The target was a DUF2808 domain-containing protein from Acaryochloris, possibly just one domain of it. Its site was a patch of loops mixing aromatic, polar and charged side chains, and the binder was a 63-residue minibinder. All structures and binding effects described here were computed, and none is an experimental result.

Target sequence: MTTEVKSGVAMAVKARIFGSLVASLAAFVPSATQAVQLADGTVHFVGVPRLLQARTTNKDAGDFGATYYFTLSVPDDAGEPLQRVMFEQREGLNRVKFLPQRTRAFADQRRRQPVIPSDVQIDEQGRVSVWFDPPIAPGETLVVGLRPRRNPYTDGVYLFGVTAFPAGEKSQGQFLGFGRLHFYDNFRFHSAW

Starting binder: QLPGFNFDGLSAETLEEIYARYGDDPDALLAGLRQAARDEPDLDDDDARGIAIVIRKYYRRQQ

Predicted starting complex, target first:
């Protein structure tokens, strides 16, 4: 991306004194073009955040009381702080439904410092977005705990796509991969009695 | 008999009755579960299908 913006300037060198000056004035129009080139004001991470772990506190199918923890690193060279994380279930035979008001988070800078999400939204597809204000700084490790109403009824592998967004009005999301959770048949919970 | 598995308001007894009525027929069982779940605010059609899978799996293991 960056490479393309600049080649045009290099060609200006061949514009001799005569053409250069006039072209320079016409190039002031390119200032508006440069604004369009930067464009659209989109914001991206430089160093990409990483999804380090996904785990559940309870792996029994159909059970209650679980929290699904997702650990993300925001690298020192991210260039932008992290403002939002989005979670989307992409695989699994039963759709998990989350309780947005019970979402929790920690910044692991100095170990387990709580972070209160500034907002949590669930859309019609059940995708969960968790917002942070102030955004999570580069160099931090963020842990997000999503609270399902219950574990899925069917055993098997459940994949949650995780996307991180930098701060900014036109921030661009970076897909980090899948958090993988595995749930097991819960036939034994009755026999515990 | 199903373990004391709680399916968001559908009791084990209700699920046994549904399975006894509709048997191992996946379409009939699903339809019966959707009907039984109709008045349960925390269950939807996806949940009814998940429950059908679980109870069919449970009863087949008893063969």
């Amino acid at each position: 991306m960056t490479t393309e913006v600049k080649s045009g300037v290099a060609m200006a060198v061949k514009a001799r004194i005569f053409g250069s000056l006039v072209a320079s004035l016409a190039a002031f129009v390119p200032s508006a073009t440069q604004a369009v080139q930067l464009a659209d004001g989109t914001v991206h991470f430089v160093g990409v955040p990483r999804l380090l772990q996904a785990r559940t506190t309870n792996k029994d199918a159909g059970d209650f009381g679980a929290t699904y923890y997702f650990t993300l690193s925001v690298p020192d060279d991210a260039g932008e702080p992290l403002q939002r994380v989005m979670f989307e279930q992409r695989e699994g035979l039963n759709r998990v439904k989350f309780l947005p008001q019970r979402t929790r988070a920690f910044a692991d800078q100095r170990r387990r410092q709580p972070v209160i999400p500034s907002d949590v939204q669930i859309d019609e597809q059940g995708r969960v977005s968790v917002w942070f204000d102030p955004p999570i700084a580069p160099g931090e490790t963020l842990v997000v705990g999503l609270r399902p109403r219950r574990n899925p009824y069917t055993d098997g592998v459940y994949l949650f796509g995780v996307t991180a967004f930098p701060a900014g009005e036109k921030s661009q999301g970076q897909f980090l991969g899948f958090g993988r959770l595995h749930f097991y048949d819960n036939f034994r919970f009755h026999s515990a009695w | 008999q199903l373990p004391g598995f709680n399916f968001d308001g559908l009791s084990a007894e209700t699920l046994e009755e549904i399975y006894a009525r509709y048997g191992d027929d996946p379409d009939a069982l699903l339809a019966g579960l959707r009907q039984a779940a109709r008045d349960e605010p925390d269950l939807d059609d996806d949940d009814a299908r998940g429950i059908a899978i679980v109870i069919r799996k449970y009863y087949r293991r008893q063969q």

The binder met the site with its N-terminal loop, its third helix and the loop leading into that helix. Nearby target residues included the aromatics F64, Y153 and F187, the basic R95, K97, R149 and R150, and the acidic D155 and D185. Each step was compared with the parent, the best design up to that point. Swaps always name binder residues.

The first step combined D46K and G50W in the third helix. D46 had hydrogen-bonded to the target's N94 and the backbone of R95, while G50 only grazed Y153 and T154. The pair was predicted to bind more weakly and was dropped. The variant could not be placed reliably on the target. A lysine near R95 or a bulky indole in place of glycine might each have been responsible.

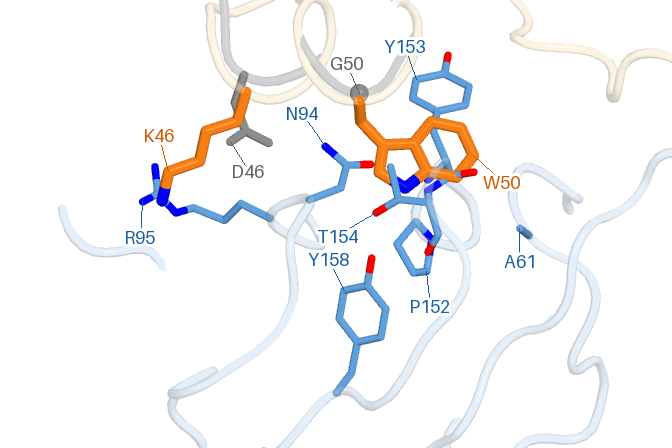
G50W and D46K laid onto the parent's pose near target N94, R95 and Y153, with old side chains gray, new ones orange and target residues blue. These views use one predicted model apiece and draw its polar contacts as dashes; the description keeps to bonds found in a majority of the models.

Next came D8E in the N-terminal loop, where the aspartate had formed salt bridges with the target's R149 and R150 and a hydrogen bond with Y153. This swap was expected to help and became the parent. Glutamate kept the salt bridges and traded the hydrogen bond for contact with F64, while the binder's L43 settled against Y153. The extra methylene probably let the acid reach the arginines from a more comfortable position.

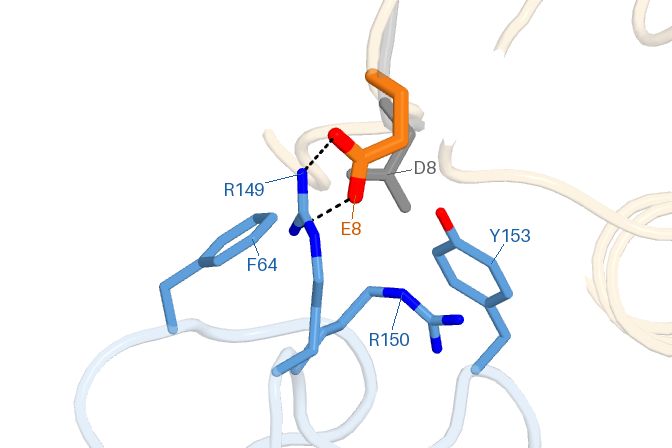
D8E with target F64, R149, R150 and Y153.

D46A removed the carboxylate that bonded to the target's N94 and R95 backbone. It was predicted to diminish binding sharply, and no trustworthy pose emerged. A methyl group cannot accept hydrogen bonds, so their loss was a likely cause.

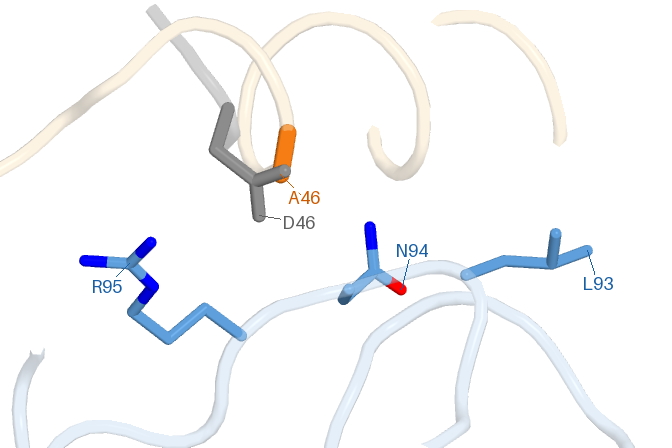
D46A beside target L93, N94 and R95.

D46I put a larger hydrophobic side chain where the aspartate had also rested against the target's R95. The variant was predicted to bind far more weakly, again with an uncertain placement. Added nonpolar surface apparently could not replace the polar contacts.

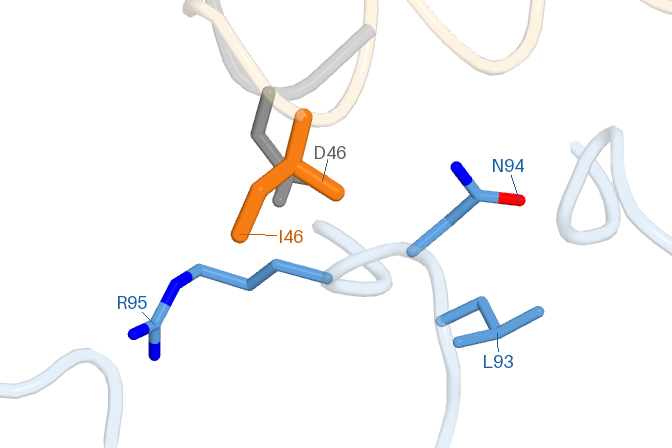
D46I beside target L93, N94 and R95.

D46V offered the same N94 and R95 pocket of the target a branched residue closer to aspartate in size. This too was expected to hurt badly and left the pose unresolved. The nonpolar swaps together suggested that the position needed aspartate's hydrogen bonding, and perhaps its charge, whatever the size of the replacement. D46 stayed.

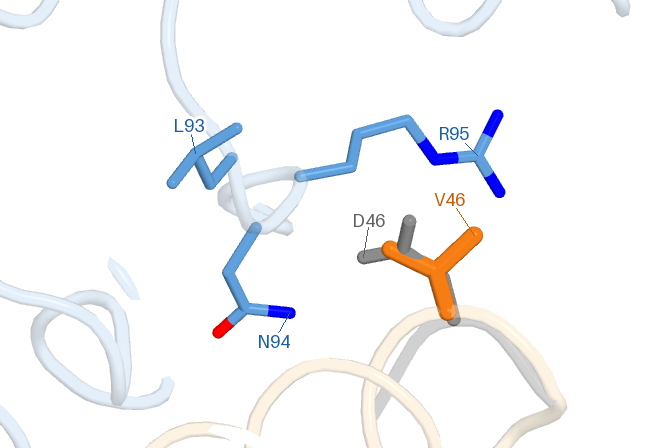
D46V laid onto the parent's pose near target L93, N94 and R95.

G50A changed the helical glycine that had only brushed the target's Y153 and T154. The swap was predicted to boost binding and was carried forward. The new methyl group nestled against N94 and Y153. It plausibly filled a small gap, and alanine also stabilizes a helix better than glycine.

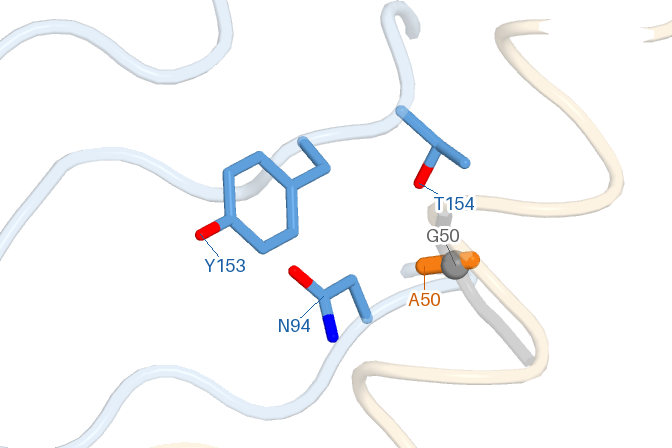
G50A with target N94, Y153 and T154.

The following step paired F5Y with F7S in the N-terminal loop. In the parent, F5 lay against the target's F187 and F7 against Y153. Together the swaps were expected to hurt, and they were set aside. The pose shifted, with Y5 now touching Y153 and S7 making no lasting contact. Losing the ring at position 7 was a plausible cost, but the swaps could not be judged separately.

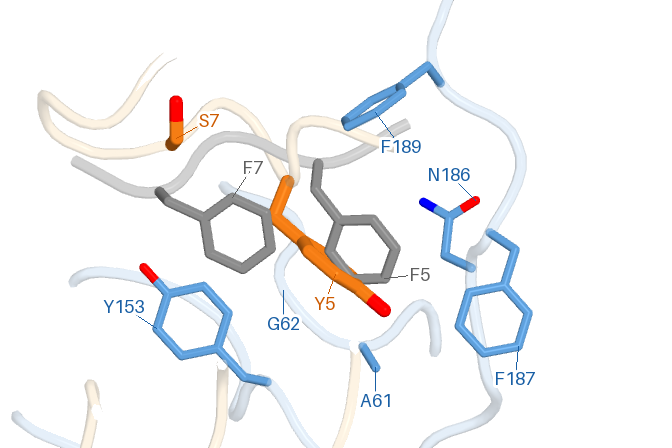
F5Y and F7S near target A61, G62, Y153, N186 and F187.

F7Y added a hydroxyl to the ring that leaned on the target's Y153. Binding was predicted to be much weaker. Y7 hydrogen-bonded to Y153 instead of packing against it. The binder's P3 gained contact with F187, but its F5 left F187 and its L43 left Y153. The new bond seemed to come at the expense of the surrounding nonpolar fit.

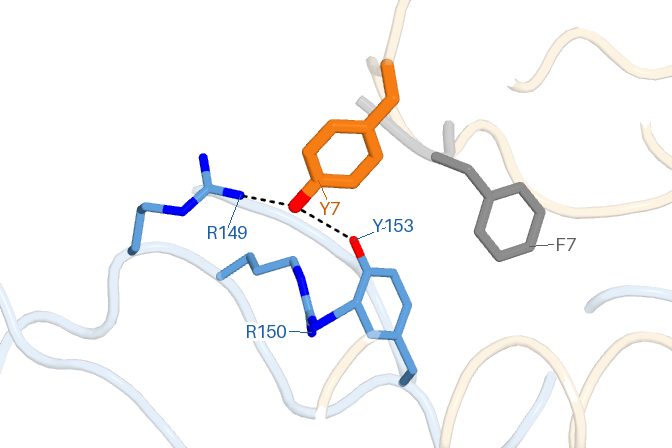
F7Y near target R149, R150 and Y153, with the parent laid onto the variant's pose.

V54M lengthened a third-helix side chain that sat among the target's Y153, T154 and F187. It was predicted to diminish binding greatly. Methionine reached only F187, and the binder's K57 lost its own contact with that ring. Compact, branched valine probably suited this space better than a long, flexible chain.

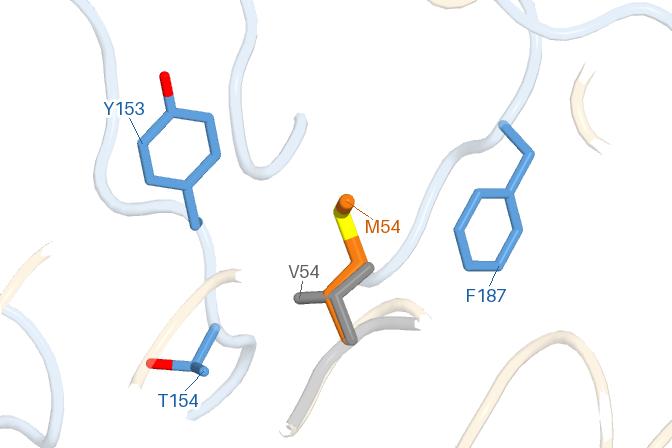
V54M with target Y153, T154 and F187.

In the loop before the third helix, D42P replaced an aspartate that lay along the target's R149 and formed a salt bridge with it. This was expected to hurt considerably. Proline did not engage the target, and the binder's L43 came away from Y153. Its F5 moved from F187 to G62 and Y153, and its E8 gained a hydrogen bond to Y153. Proline may have both removed a partner for R149 and distorted the loop.

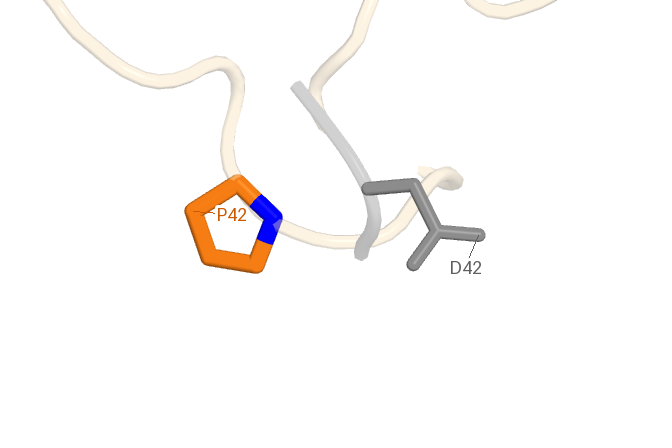
D42P, with the parent laid onto the variant's pose.

I51L exchanged one isomer for another at a helix position touching the target's Y153. The variant was predicted to bind more weakly, so isoleucine remained. Leucine still met Y153, but the binder's K57 no longer lay against F187. The contacts did not clearly explain the result, though different branching might have nudged the helix.

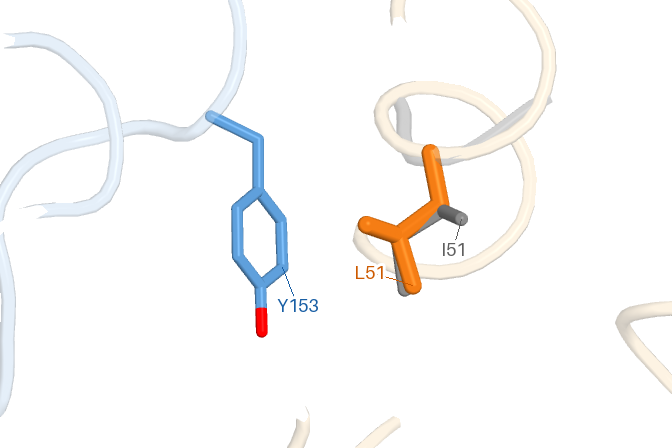
I51L beside target Y153.

L43E introduced a charge where the loop leucine had rested on the target's Y153. A large loss of binding was predicted. The binder adopted a different pose, in which E43 had no consistent partner. Despite the basic residues nearby, this spot appeared to need a nonpolar side chain.

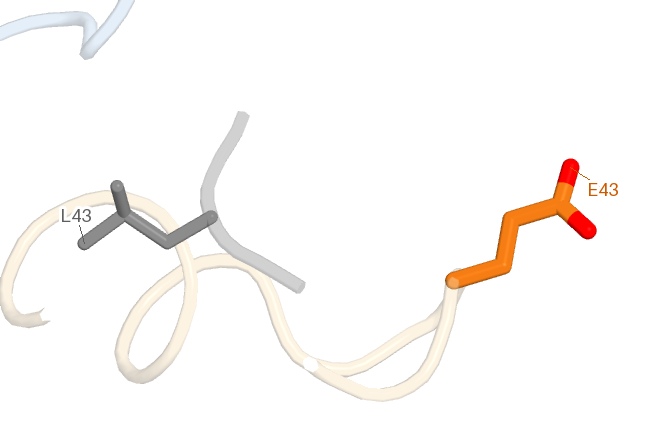
L43E, with the parent laid onto the variant's pose.

D42Q substituted a longer, neutral amide for the aspartate paired with the target's R149. The variant was predicted to bind more tightly and became the parent. Glutamine still lay along R149, with a hydrogen bond in place of the salt bridge. A charge was evidently unnecessary here, and the longer polar side chain may have met the arginine at a better angle.

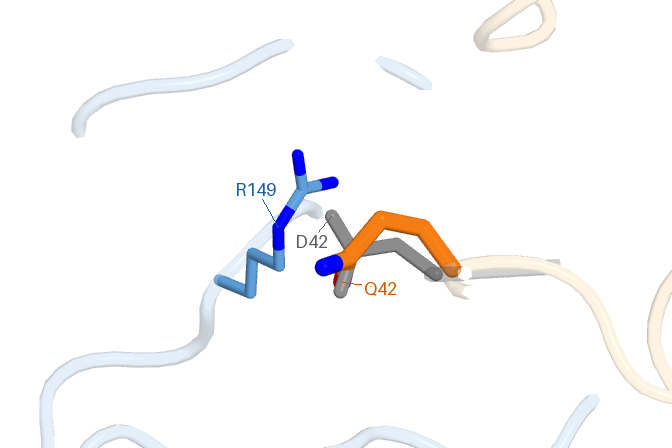
D42Q beside target R149.

E8I took away a glutamate that, in this parent, formed a salt bridge with the target's R149. The swap was expected to hurt severely. Isoleucine only skimmed Y153, although the binder's P3 picked up contact with H190. The missing charge pair was the likeliest explanation.

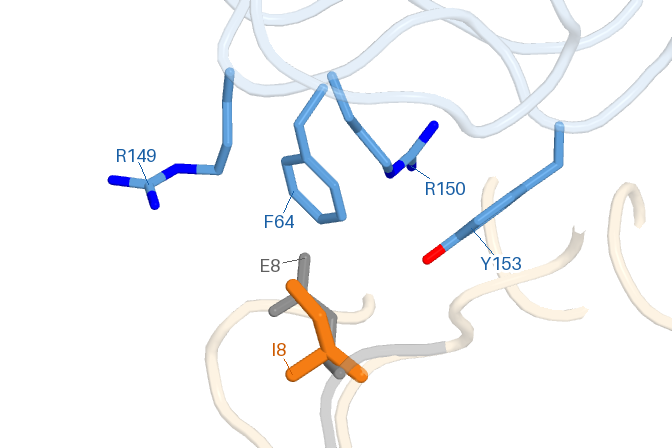
E8I with target F64, R149, R150 and Y153.

K57M replaced the third-helix lysine that bridged to the target's D155 and D185. It was predicted to diminish binding steeply, and the complex had no dependable pose. Methionine offers a similar reach without the charge, which suggested that this acidic patch needed a positive partner.

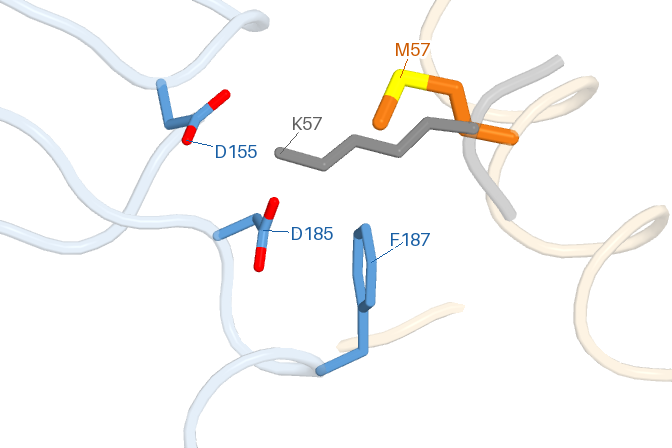
K57M with target D155, D185 and F187.

D44E and V54M were then tried together. D44, in the loop, had formed salt bridges with the target's R95 and K97, while V54 touched Y153, T154 and F187. The combination was predicted to bind much more weakly. E44 held only K97, and M54 met Y153 and F189. The binder also lost the packing of N6 against the target's F64, Q42 against R149 and L43 against Y153. Since V54M alone had been predicted to be costly, little could be concluded about D44E.

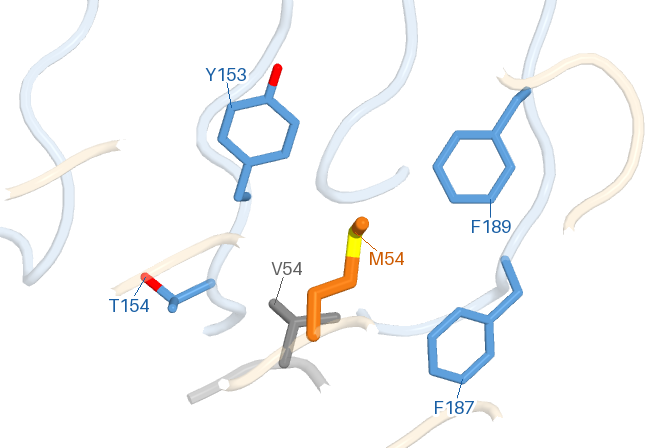
V54M with target Y153, T154, F187 and F189.

Another step joined F5Y with Q35E. F5 had rested against the target's F187, whereas Q35, in the second helix, had no regular contact with the target. This pair was expected to help, and both swaps were kept. Y5 fitted among A61, G62, Y153, N186 and F187 and hydrogen-bonded to the backbones of Y153 and N186. E35 stayed clear of the interface. The tyrosine was the more obvious explanation, but it was never tested alone. Its earlier showing alongside F7S may have reflected the missing F7 ring.

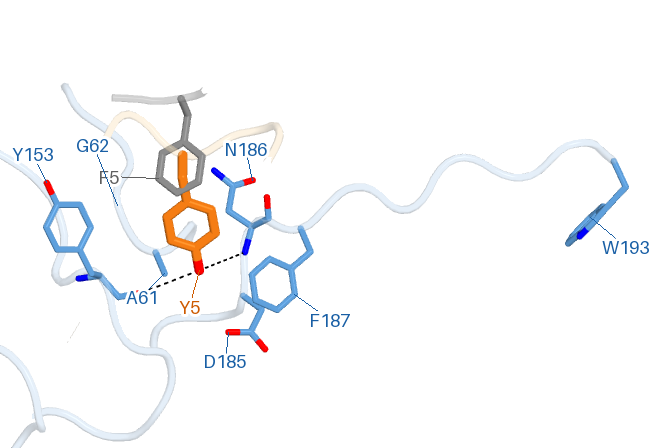
F5Y with target A61, G62, Y153, N186 and F187.

E8I was revisited in this new parent, where the glutamate still paired with the target's R149. Once more the variant was predicted to bind far more weakly, and it was discarded. I8 touched F64, and the binder's D46 gained packing against N94, but its Q42 lost R149 and its Y5 lost G62. Nonpolar contact with F64 apparently could not make up for the acid.

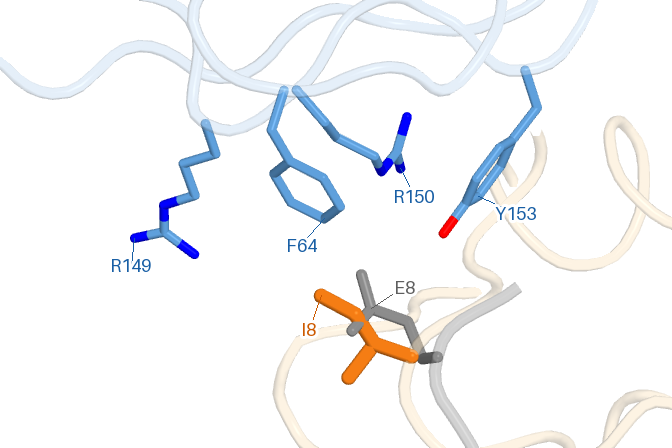
E8I in the Y5-containing parent, with target F64, R149, R150 and Y153.

The best design overall carried F5Y, D8E, Q35E, D42Q and G50A. It was predicted to bind far more tightly than the starting binder, and its interface was modelled with confidence.

Final binder: QLPGYNFEGLSAETLEEIYARYGDDPDALLAGLREAARDEPQLDDDDARAIAIVIRKYYRRQQ

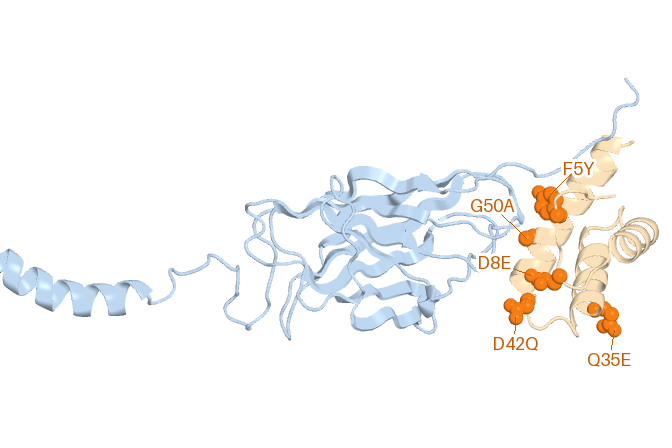
The whole final complex, with the target pale blue, the binder pale orange and the side chains changed from the start as orange spheres.

The predictions favored a close nonpolar fit around the target's Y153 and F187. Binder residues F7, L43, A50, I51 and V54 gathered on Y153, while V54, K57, Y58 and R61 covered F187. Shape mattered, with alanine preferred to glycine at 50, isoleucine to leucine at 51 and valine to methionine at 54. Tyrosine at 5 added backbone hydrogen bonds to this core, though its predicted benefit appeared only together with Q35E.

Around the core, the predictions favored matched polar partners: aspartate at 46 for the target's N94 and R95, glutamate at 8 and glutamine at 42 for R149, and lysine at 57 for D155 and D185. The binder's D44 and D47 also paired with K97, and D47 with R150, but neither was changed on its own. The swaps to avoid were nonpolar residues at 8, 46 or 57, proline at 42, an acid at 43 and a hydroxyl on the ring at 7.